# A minibinder for a Chitinophagaceae zinc- or iron-chelating domain-containing protein

Target sequence: MKLTHQLNVIEQAGTEKEAENYQFRQFLYQQNSADIDVIVHELDAAITPQVDCTACGNCCQSLMINVTPVENERLASHLQMPVAEFTQQYIETSLQGDMIVNTIPCHFLQNKCCTVYEYRFQECRTFPGLHLPDFTGRLFSTFMHYGRCPIIYNVTEQLKQRLQWQYQPADTDS

Starting binder sequence: NMYEREKKKFKKRGYTVMMDSFGRLGLRDPKGKVVVDPNSLKEPQTEEDLKKIFERMEEIIEENQ

Predicted complex (target, then binder):
């Protein structure tokens, strides 16, 4: 399976294919969710190992990363830092008490690689989430990352081929 | 597109629009502090949802002035 890995090509496609991907989302909303999941899970299993996220780094450069108190304590312990010092140095707490990594790009990104990969936060472990059930329930958020994530881009383009779906601008004007 | 256009407009005022892995949007003020928590807003499902989120961000900025 030949993949597109170049981030600038993927970003360009995200801009150029907005209308196409809108139509594709509308098509997917009409499909059986479990049937789509079977195909998406197969594509994710085939594509994700071919994308080296420790060499890509693009999500670490751009995502707002949510952190739970348990994860905060775990990473602080791994780095042999008191939790209060770790929190003061790396974490922003919102007015509502929610925690995020206090910088974008993430502090732990060096040379396109996460320096704490084995202890990374759950959000980082789960993204892009194409192994999860109910792909058609997350279409809008997934496609907001289409131009940023090689895994999402390549799974999406292969899904179009597997479903034999083609963009037809005359059929979907709204 | 609307997201990039709105993000740029907020940036000119010193605010940074952020997005998490679930597509939820947050806002950081000019001092770097998070003033819109992604857990306080609904995950957008449509372009109209995005528009309402940006309108809510504007309301929050005005409330904090």
């Amino acid at each position: 399976m030949k993949l597109t890995h170049q981030l600038n090509v993927i970003e360009q496609a995200g801009t150029e294919k907005e209308a196409e991907n809108y139509q594709f989302r509308q098509f997917l909303y009409q499909q059986n969710s479990a049937d789509i999941d079977v195909i998406v899970h197969e594509l994710d299993a085939a594509i994700t190992p071919q994308v080296d996220c420790t060499a890509c780094g693009n999500c670490c450069q751009s995502l707002m990363i949510n952190v739970t108190p348990v994860e905060n304590e775990r990473l602080a312990s791994h780095l042999q830092m008191p939790v209060a010092e770790f929190t003061q140095q790396y974490i922003e707490t919102s007015l509502q008490g929610d925690m995020i990594v206090n910088t974008i790009p993430c502090h732990f990104l060096q040379n396109k690689c996460c320096t704490v990969y084995e202890y990374r936060f759950q959000e980082c472990r789960t993204f892009p989430g194409l192994h999860l059930p109910d792909f058609t329930g997350r279409l809008f958020s997934t496609f907001m990352h289409y131009g940023r994530c090689p895994i999402i881009y390549n799974v999406t383009e292969q899904l179009k081929q597997r479903l034999q779906w083609q963009y037809q601008p005359a059929d979907t004007d709204s | 597109n609307m997201y990039e256009r709105e993000k740029k407009k907020f940036k000119k005022r010193g605010y940074t629009v952020m997005m998490d892995s679930f597509g939820r949007l947050g806002l950081r003020d000019p001092k770097g502090k998070v003033v819109v928590d992604p857990n306080s807003l609904k995950e957008p499902q449509t372009e109209e949802d995005l528009k309402k989120i940006f309108e809510r961000m504007e309301e929050i900025i005005e409330e904090n002035q």

All structures and binding outcomes here are computed predictions, not laboratory measurements.

## Helix 2 and the target's Phe140

The predicted effect of p.Leu50Gln on binding is favorable. In binder helix 2, leucine packs against target Phe140 and Met144, whereas glutamine keeps only Phe140. Elsewhere, binder Ser21 gains a backbone hydrogen bond to target His145, while binder Asp37 and Asn39 lose contacts. A polar side chain may suit a partly exposed site, but the contacts do not clearly explain the gain. This design becomes the parent sequence.

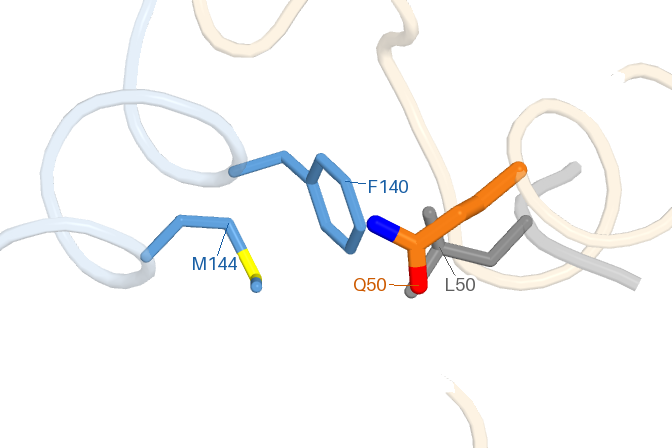
The p.Leu50Gln change beside target Phe140 and Met144, with the old side chain gray, the new one orange and target residues blue. Throughout, dashed lines are the polar contacts of just the one model drawn; the discussion ignores those that don't recur across predictions.

The p.Glu47Trp change seems to hurt binding badly in the prediction. Also in helix 2, the glutamate forms a salt bridge with target Arg25 and packs against target Tyr22 and Phe140. Tryptophan retains only Phe140. A large neutral ring cannot pair with arginine's charge as a carboxylate does, which probably accounts for much of the loss. Glu47 stays.

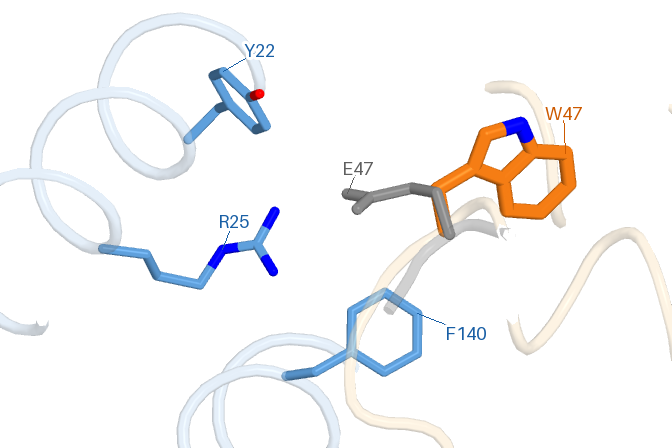
The p.Glu47Trp change with target Tyr22, Arg25 and Phe140.

## The loops and strand 2

If you make p.Lys33Asn and p.Glu43Trp in this binder, predicted binding goes down. Both sit in loops. Position 33 only grazes target Glu92 with either side chain. Glu43 lies loosely by target Arg138 and Ser141, and tryptophan packs onto Arg138. Removing opposite charges near target Glu92 and Arg138 may cost more than the new packing returns, though the changes cannot be separated. Neither is kept.

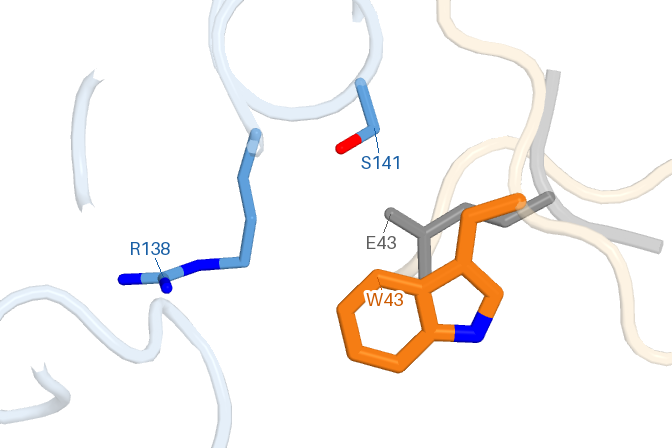
The p.Glu43Trp change with target Arg138 and Ser141.

The combined effect of p.Asn1Glu, p.Ser21Asn and p.Arg24Lys on modelled binding is strongly unfavorable. At the binder's N-terminus, a hydrogen bond to target Glu18 gives way to two negative charges side by side. In the loop between the strands, Asn21 keeps serine's packing on target Phe127 but loses its hydrogen bonds to target Glu123 and His145. In strand 2, Lys24 loses arginine's faint contact with target Met64 and Asn66. Charge repulsion is one plausible contributor, and the parent sequence stands.

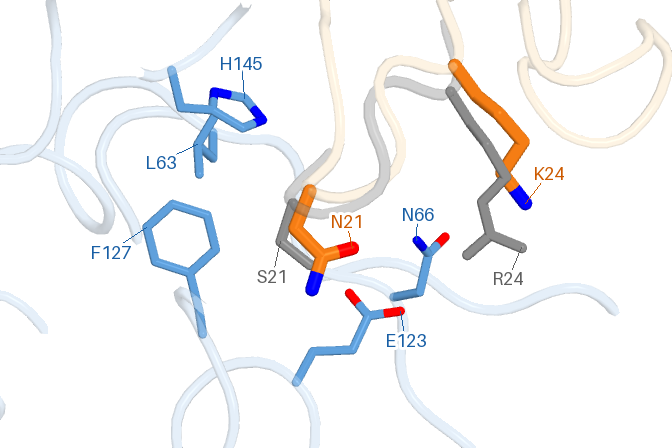
The p.Ser21Asn and p.Arg24Lys changes with target Asn66, Glu123, Phe127 and His145.

Together, p.Gly23Ser, p.Arg28Leu and p.Glu43Asp seem to hurt predicted binding. Serine at strand position 23 adds packing on target Ser141 and Met144, plus hydrogen bonds to target His145 and the Ser141 backbone. Farther along strand 2, Leu28 swaps a weak contact with target Asn102 for one with Met64, and the shorter Asp43 has no lasting target contact. Losses at 28 or 43 could be masking a benefit at 23. All three changes are dropped.

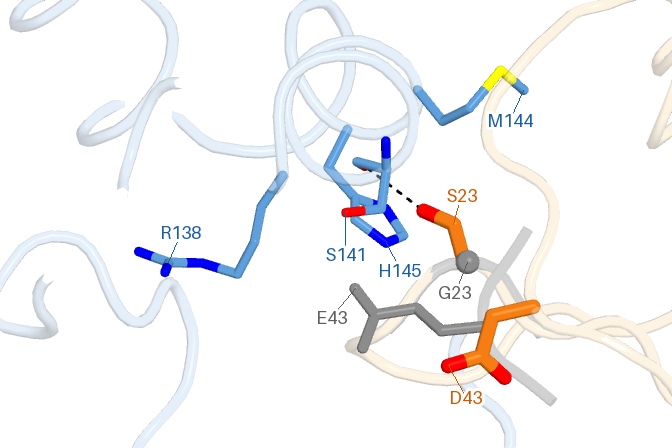
The p.Gly23Ser and p.Glu43Asp changes with target Arg138, Ser141, Met144 and His145.

With p.Gly23Ala, p.Asn39Lys and p.Thr46Asp, predicted binding goes up. Alanine's methyl group packs against target Ser141 and Met144, where glycine offered little. Loop residue 39, previously without a stable contact, now lies against target Asn66 and Asp98, whose negative charge should suit lysine. Position 46 still only brushes target Phe140. Meanwhile, binder Arg24 forms a salt bridge with target Glu123 as binder Ser21 lets go of it. No single change can take the credit, and all three enter the parent sequence.

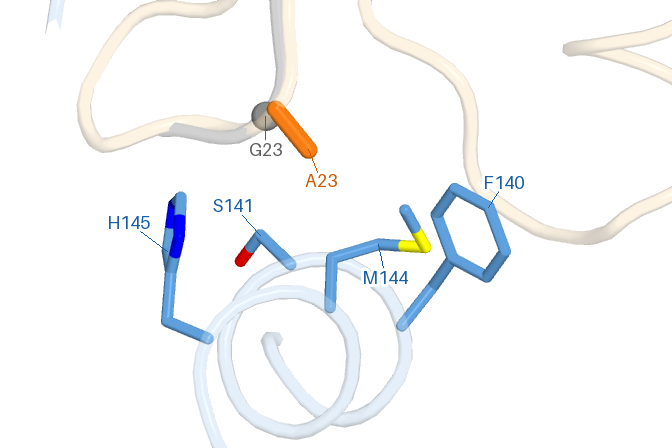
The p.Gly23Ala change with target Phe140, Ser141, Met144 and His145.

The predicted effect of p.Gln45Leu is essentially null. Glutamine in this loop skims target Tyr29, Gly137 and Phe140, and leucine skims just the two aromatic residues. It apparently sits too far out for a hydrophobic side chain to pay off. Gln45 is retained.

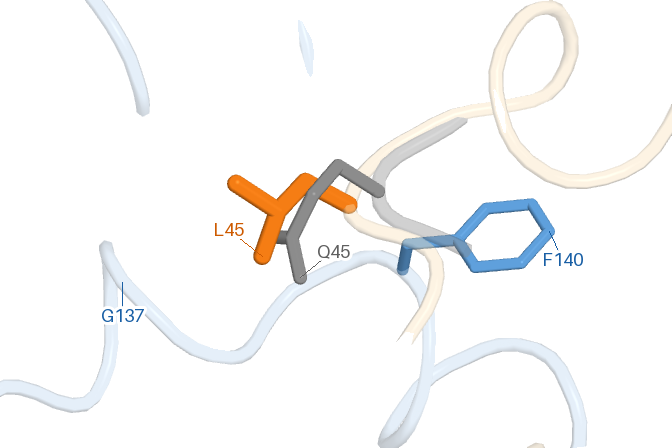
The p.Gln45Leu change with target Gly137 and Phe140.

## The strands and the target's Met64 and Glu123

The set p.Asp20Ala, p.Lys33Ile and p.Gln45Arg seems to hurt modelled binding severely. In strand 1, Asp20 packs on target Met64, hydrogen-bonds to target Asn66 and makes a backbone hydrogen bond to target His145. Alanine keeps only the packing. Ile33 grazes target Leu95 instead of Glu92, Arg45 settles against target Tyr29, and the binder shifts on the target. Lost polar anchoring at 20 may outweigh the relief of moving its charge away from target Glu123. The parent sequence is unchanged.

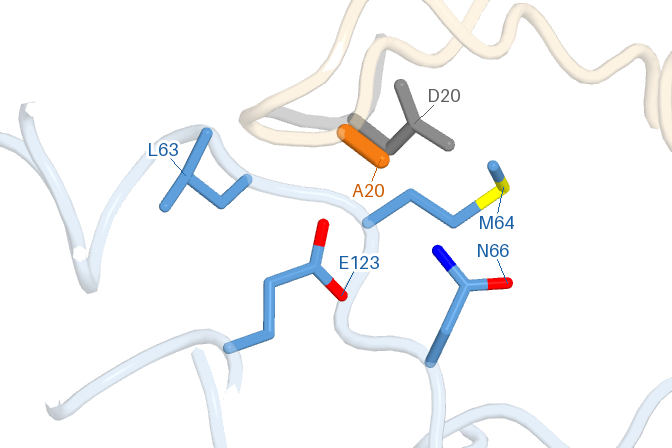
The p.Asp20Ala change with target Leu63, Met64, Asn66 and Glu123.

If you make p.Ser21Asn alone, predicted binding stays about level. Asparagine preserves the packing on target Phe127 and the backbone bond to target His145, and adds a hydrogen bond to the target Glu123 backbone. Either small polar residue appears to fit. This points toward the other changes in the earlier design containing Asn21, although that had a different parent sequence. Ser21 stays.

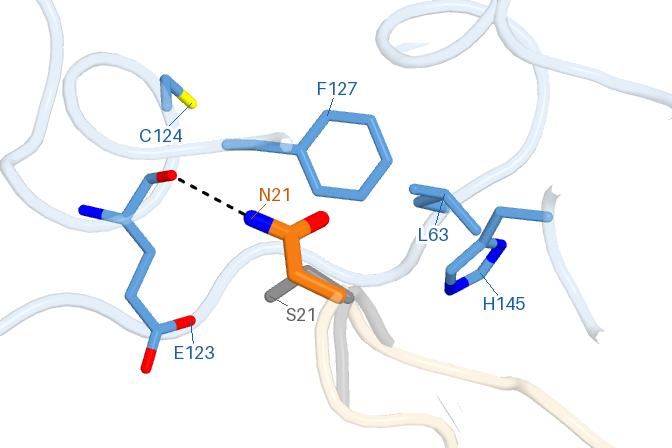
The p.Ser21Asn change with target Glu123, Phe127 and His145.

The computed effect of p.Tyr3Asn with p.Asp20Ser is unfavorable. In helix 1, Asn3 still packs on target Met144, though it is smaller than tyrosine. Ser20 keeps the backbone bond to target His145 but gives up target Met64 and Asn66. Like alanine, serine may be too short to reach Asn66, although position 3 could also contribute. Neither change is carried forward.

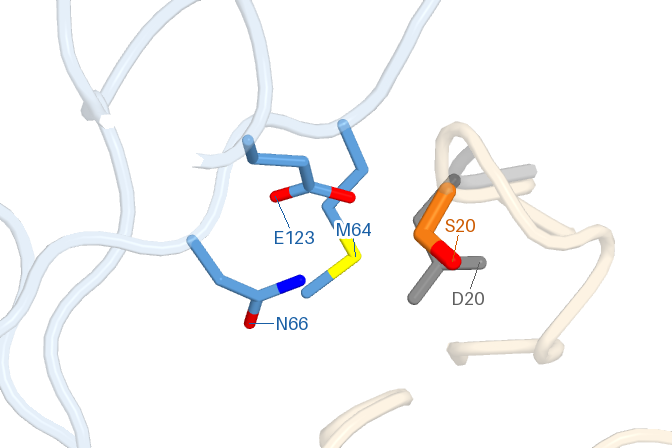
The p.Asp20Ser change with target Met64, Asn66 and Glu123.

Pairing p.Arg28Val with p.Pro44Asp seems to weaken predicted binding. In this parent sequence, Arg28 forms a salt bridge with target Glu92 and a hydrogen bond to the target Asn102 backbone. Valine can do neither and merely brushes target Met64. In the loop before helix 2, aspartate loses most of proline's packing on target Phe140, a poor partner for a carboxylate. Either loss could explain the result, and both original residues remain.

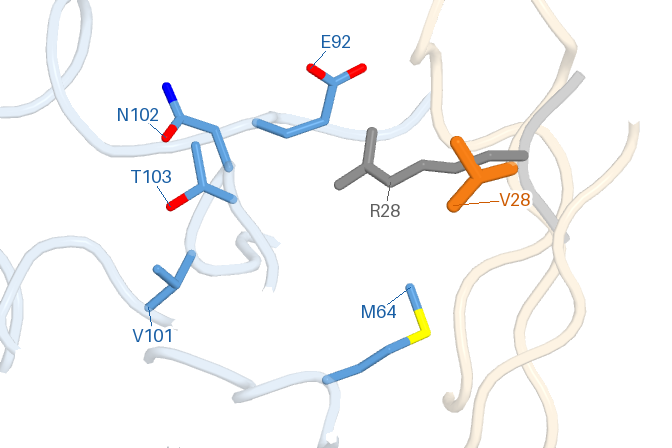
The p.Arg28Val change with target Met64, Glu92 and Asn102.

When p.Asp20Ser, p.Arg24Gly and p.Val34Leu are combined, predicted binding goes down sharply. Ser20 again loses target Met64 and Asn66, and Gly24 removes the salt bridge to target Glu123. Loop residue Leu34 keeps its backbone bond to target Glu92 while moving its packing from that residue to target Met64, Ser94 and Ile100. The added hydrophobic contact apparently cannot offset the missing polar ones. The design is set aside.

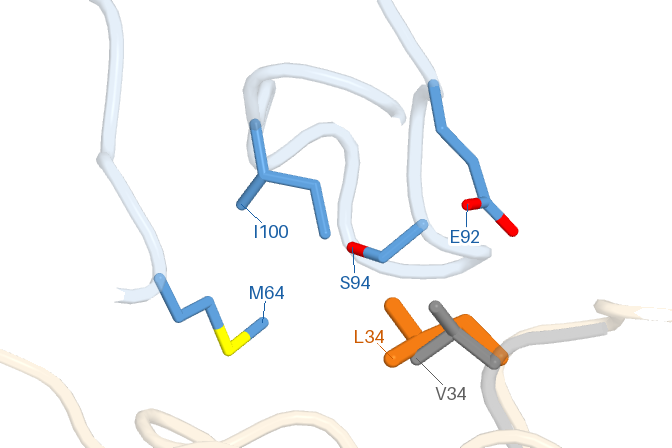
The p.Val34Leu change with target Met64, Glu92, Ser94 and Ile100.

## Strand 1 and its surroundings

The modelled effect of p.Asn1Ser with p.Met18Asn is favorable. Ser1 largely withdraws from target Glu18, so asparagine's hydrogen bond there looks dispensable. In strand 1, Asn18 packs on target Met64 and Ile104, as methionine does. The gains appear elsewhere: binder Arg28 bonds to the target Val101 backbone, and binder Glu43 packs on and bonds to target Ser141. The binder may seat itself better, but the local contacts do not show why or which change matters. Both join the parent sequence.

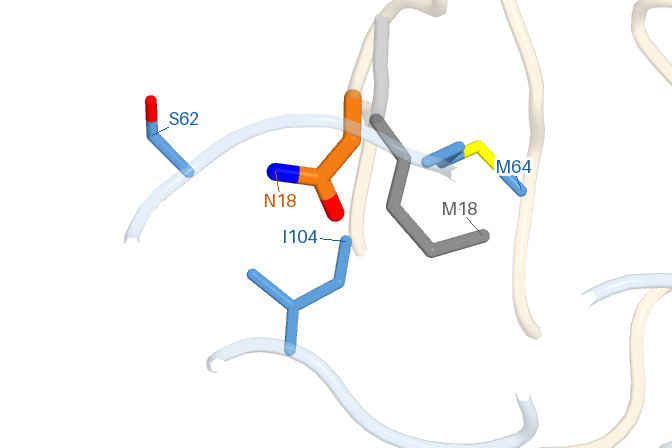
The p.Met18Asn change with target Ser62, Met64 and Ile104.

The pair p.Ser21Tyr and p.Asp46Pro seems very harmful to predicted binding. Tyrosine keeps serine's contacts and adds packing on target Cys59, Leu63, Glu123 and Cys124. Pro46, like aspartate, hardly meets target Phe140, but nearby binder Glu43 loses target Ser141. The ring may crowd a site that accepts serine and asparagine, or proline may distort the approach to helix 2. Neither is adopted.

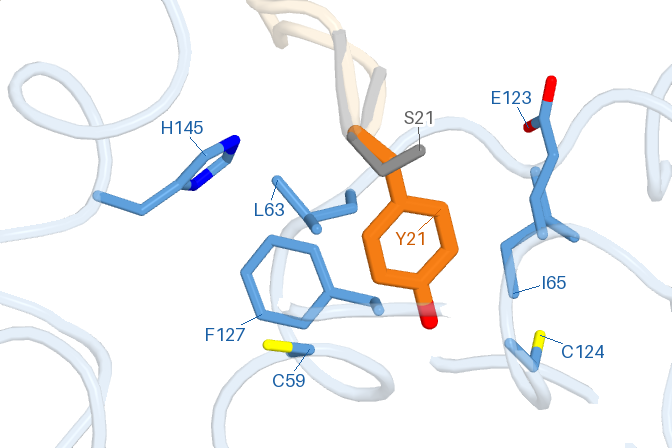
The p.Ser21Tyr change with target Cys59, Leu63, Glu123, Cys124, Phe127 and His145.

If you make p.Asn18Gln, p.Gly26Ala and p.Asp37Ala, predicted binding stays roughly put. Gln18 keeps the packing on target Met64 and Ile104, and Ala26 in strand 2 firms up a faint contact with Met64. In the loop, Ala37 gives up a hydrogen bond to target Ser94 but removes a negative charge beside target Asp98. Gains and losses may cancel, and the parent sequence is retained.

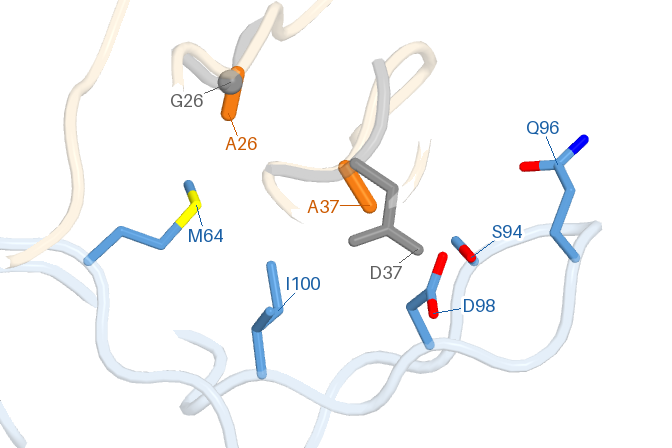
The p.Asp37Ala and p.Gly26Ala changes with target Met64, Ser94, Asp98 and Ile100.

The predicted effect of p.Asn18Trp is unfavorable. Tryptophan adds target Ile100 to the packing on Met64 and Ile104. However, binder Arg24 loses its salt bridge to target Glu123, which binder Ser21 now contacts, and binder Arg28 loses its bond to target Val101. The bulky ring probably nudges the strands out of their preferred position. Asn18 stays.

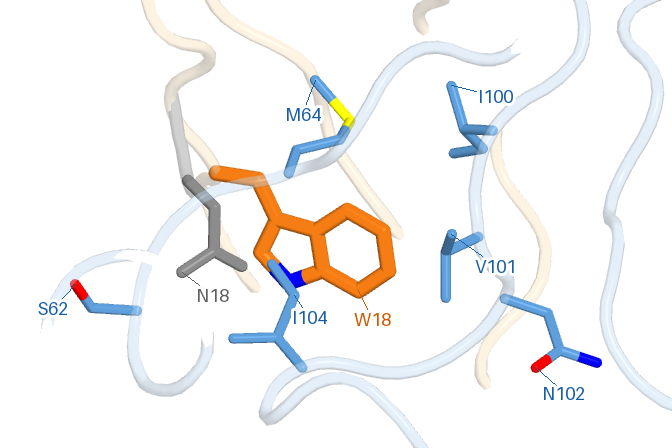
The p.Asn18Trp change with target Met64, Ile100, Val101 and Ile104.

Together, p.Tyr3Glu, p.Met19Pro and p.Val34Leu seem to hurt computed binding greatly. Glu3 keeps target Met144 and gains a salt bridge with target Arg148. Pro19 retains the backbone bond to target Met64 and the packing on His145, but trades target Met144 for Leu63. Leu34 packs on target Met64 instead of Glu92 and Ile100, and binder Arg24 loses its salt bridge. Proline's rigid ring may strain strand 1, though the changes are not separated. None is kept.

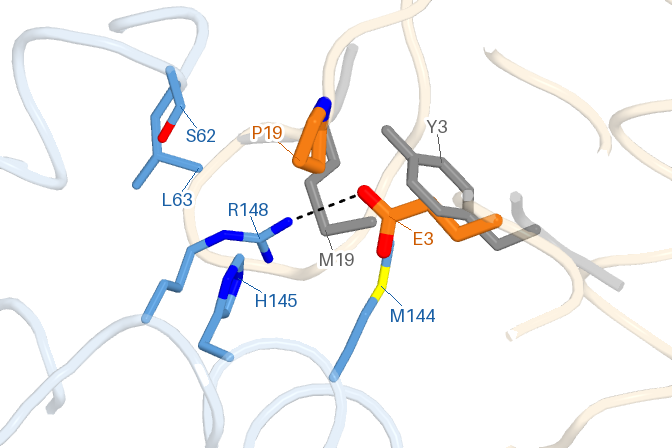
The p.Met19Pro and p.Tyr3Glu changes with target Leu63, Met144, His145 and Arg148.

## The complex

The best design carries p.Asn1Ser, p.Met18Asn, p.Gly23Ala, p.Asn39Lys, p.Thr46Asp and p.Leu50Gln. Its predicted binding is far better than that of the starting binder, and its interface is modelled with confidence.

Final binder sequence: SMYEREKKKFKKRGYTVNMDSFARLGLRDPKGKVVVDPKSLKEPQDEEDQKKIFERMEEIIEENQ

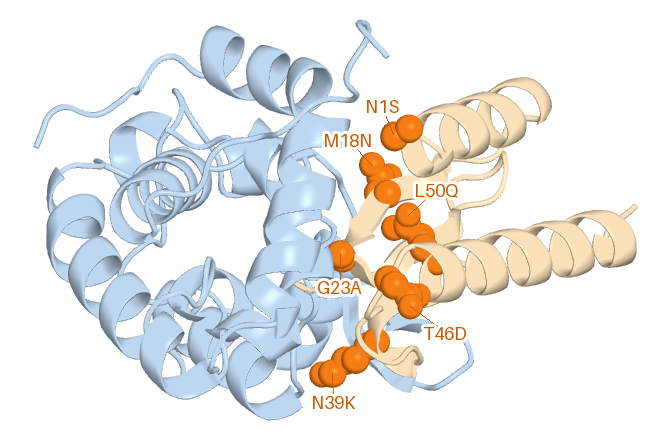
The final complex, with the target pale blue, the binder pale orange and side chains that differ from the start as orange spheres.

## What this target wants

The predictions favor a binder strand held against target Met64 and His145. Binder Met19 supplies a backbone hydrogen bond and hydrophobic packing, and Asp20 reaches target Asn66. Around them, modest side chains fit: asparagine at 18, serine or asparagine at 21 and alanine at 23.

They also favor complementary charges, with binder Arg24 at target Glu123, Arg28 at target Glu92, Glu47 at target Arg25 and Lys39 near target Asp98. Of these, only Glu47 is tested alone. Binder Pro44, Glu47 and Gln50 cover target Phe140, with glutamine preferred to leucine at 50. Binder Tyr3 packs on target Met144, Val34 on target Glu92 and Ile100, and Glu43 bonds to target Ser141.

The clearest things to avoid are tryptophan at binder positions 18 and 47. Evidence from combined changes also argues against shortening Asp20, removing either arginine, or introducing Glu1, Pro19, Tyr21 or Leu34. Extra packing or a new salt bridge is no guarantee of better predicted binding, especially when existing polar contacts are lost along the way.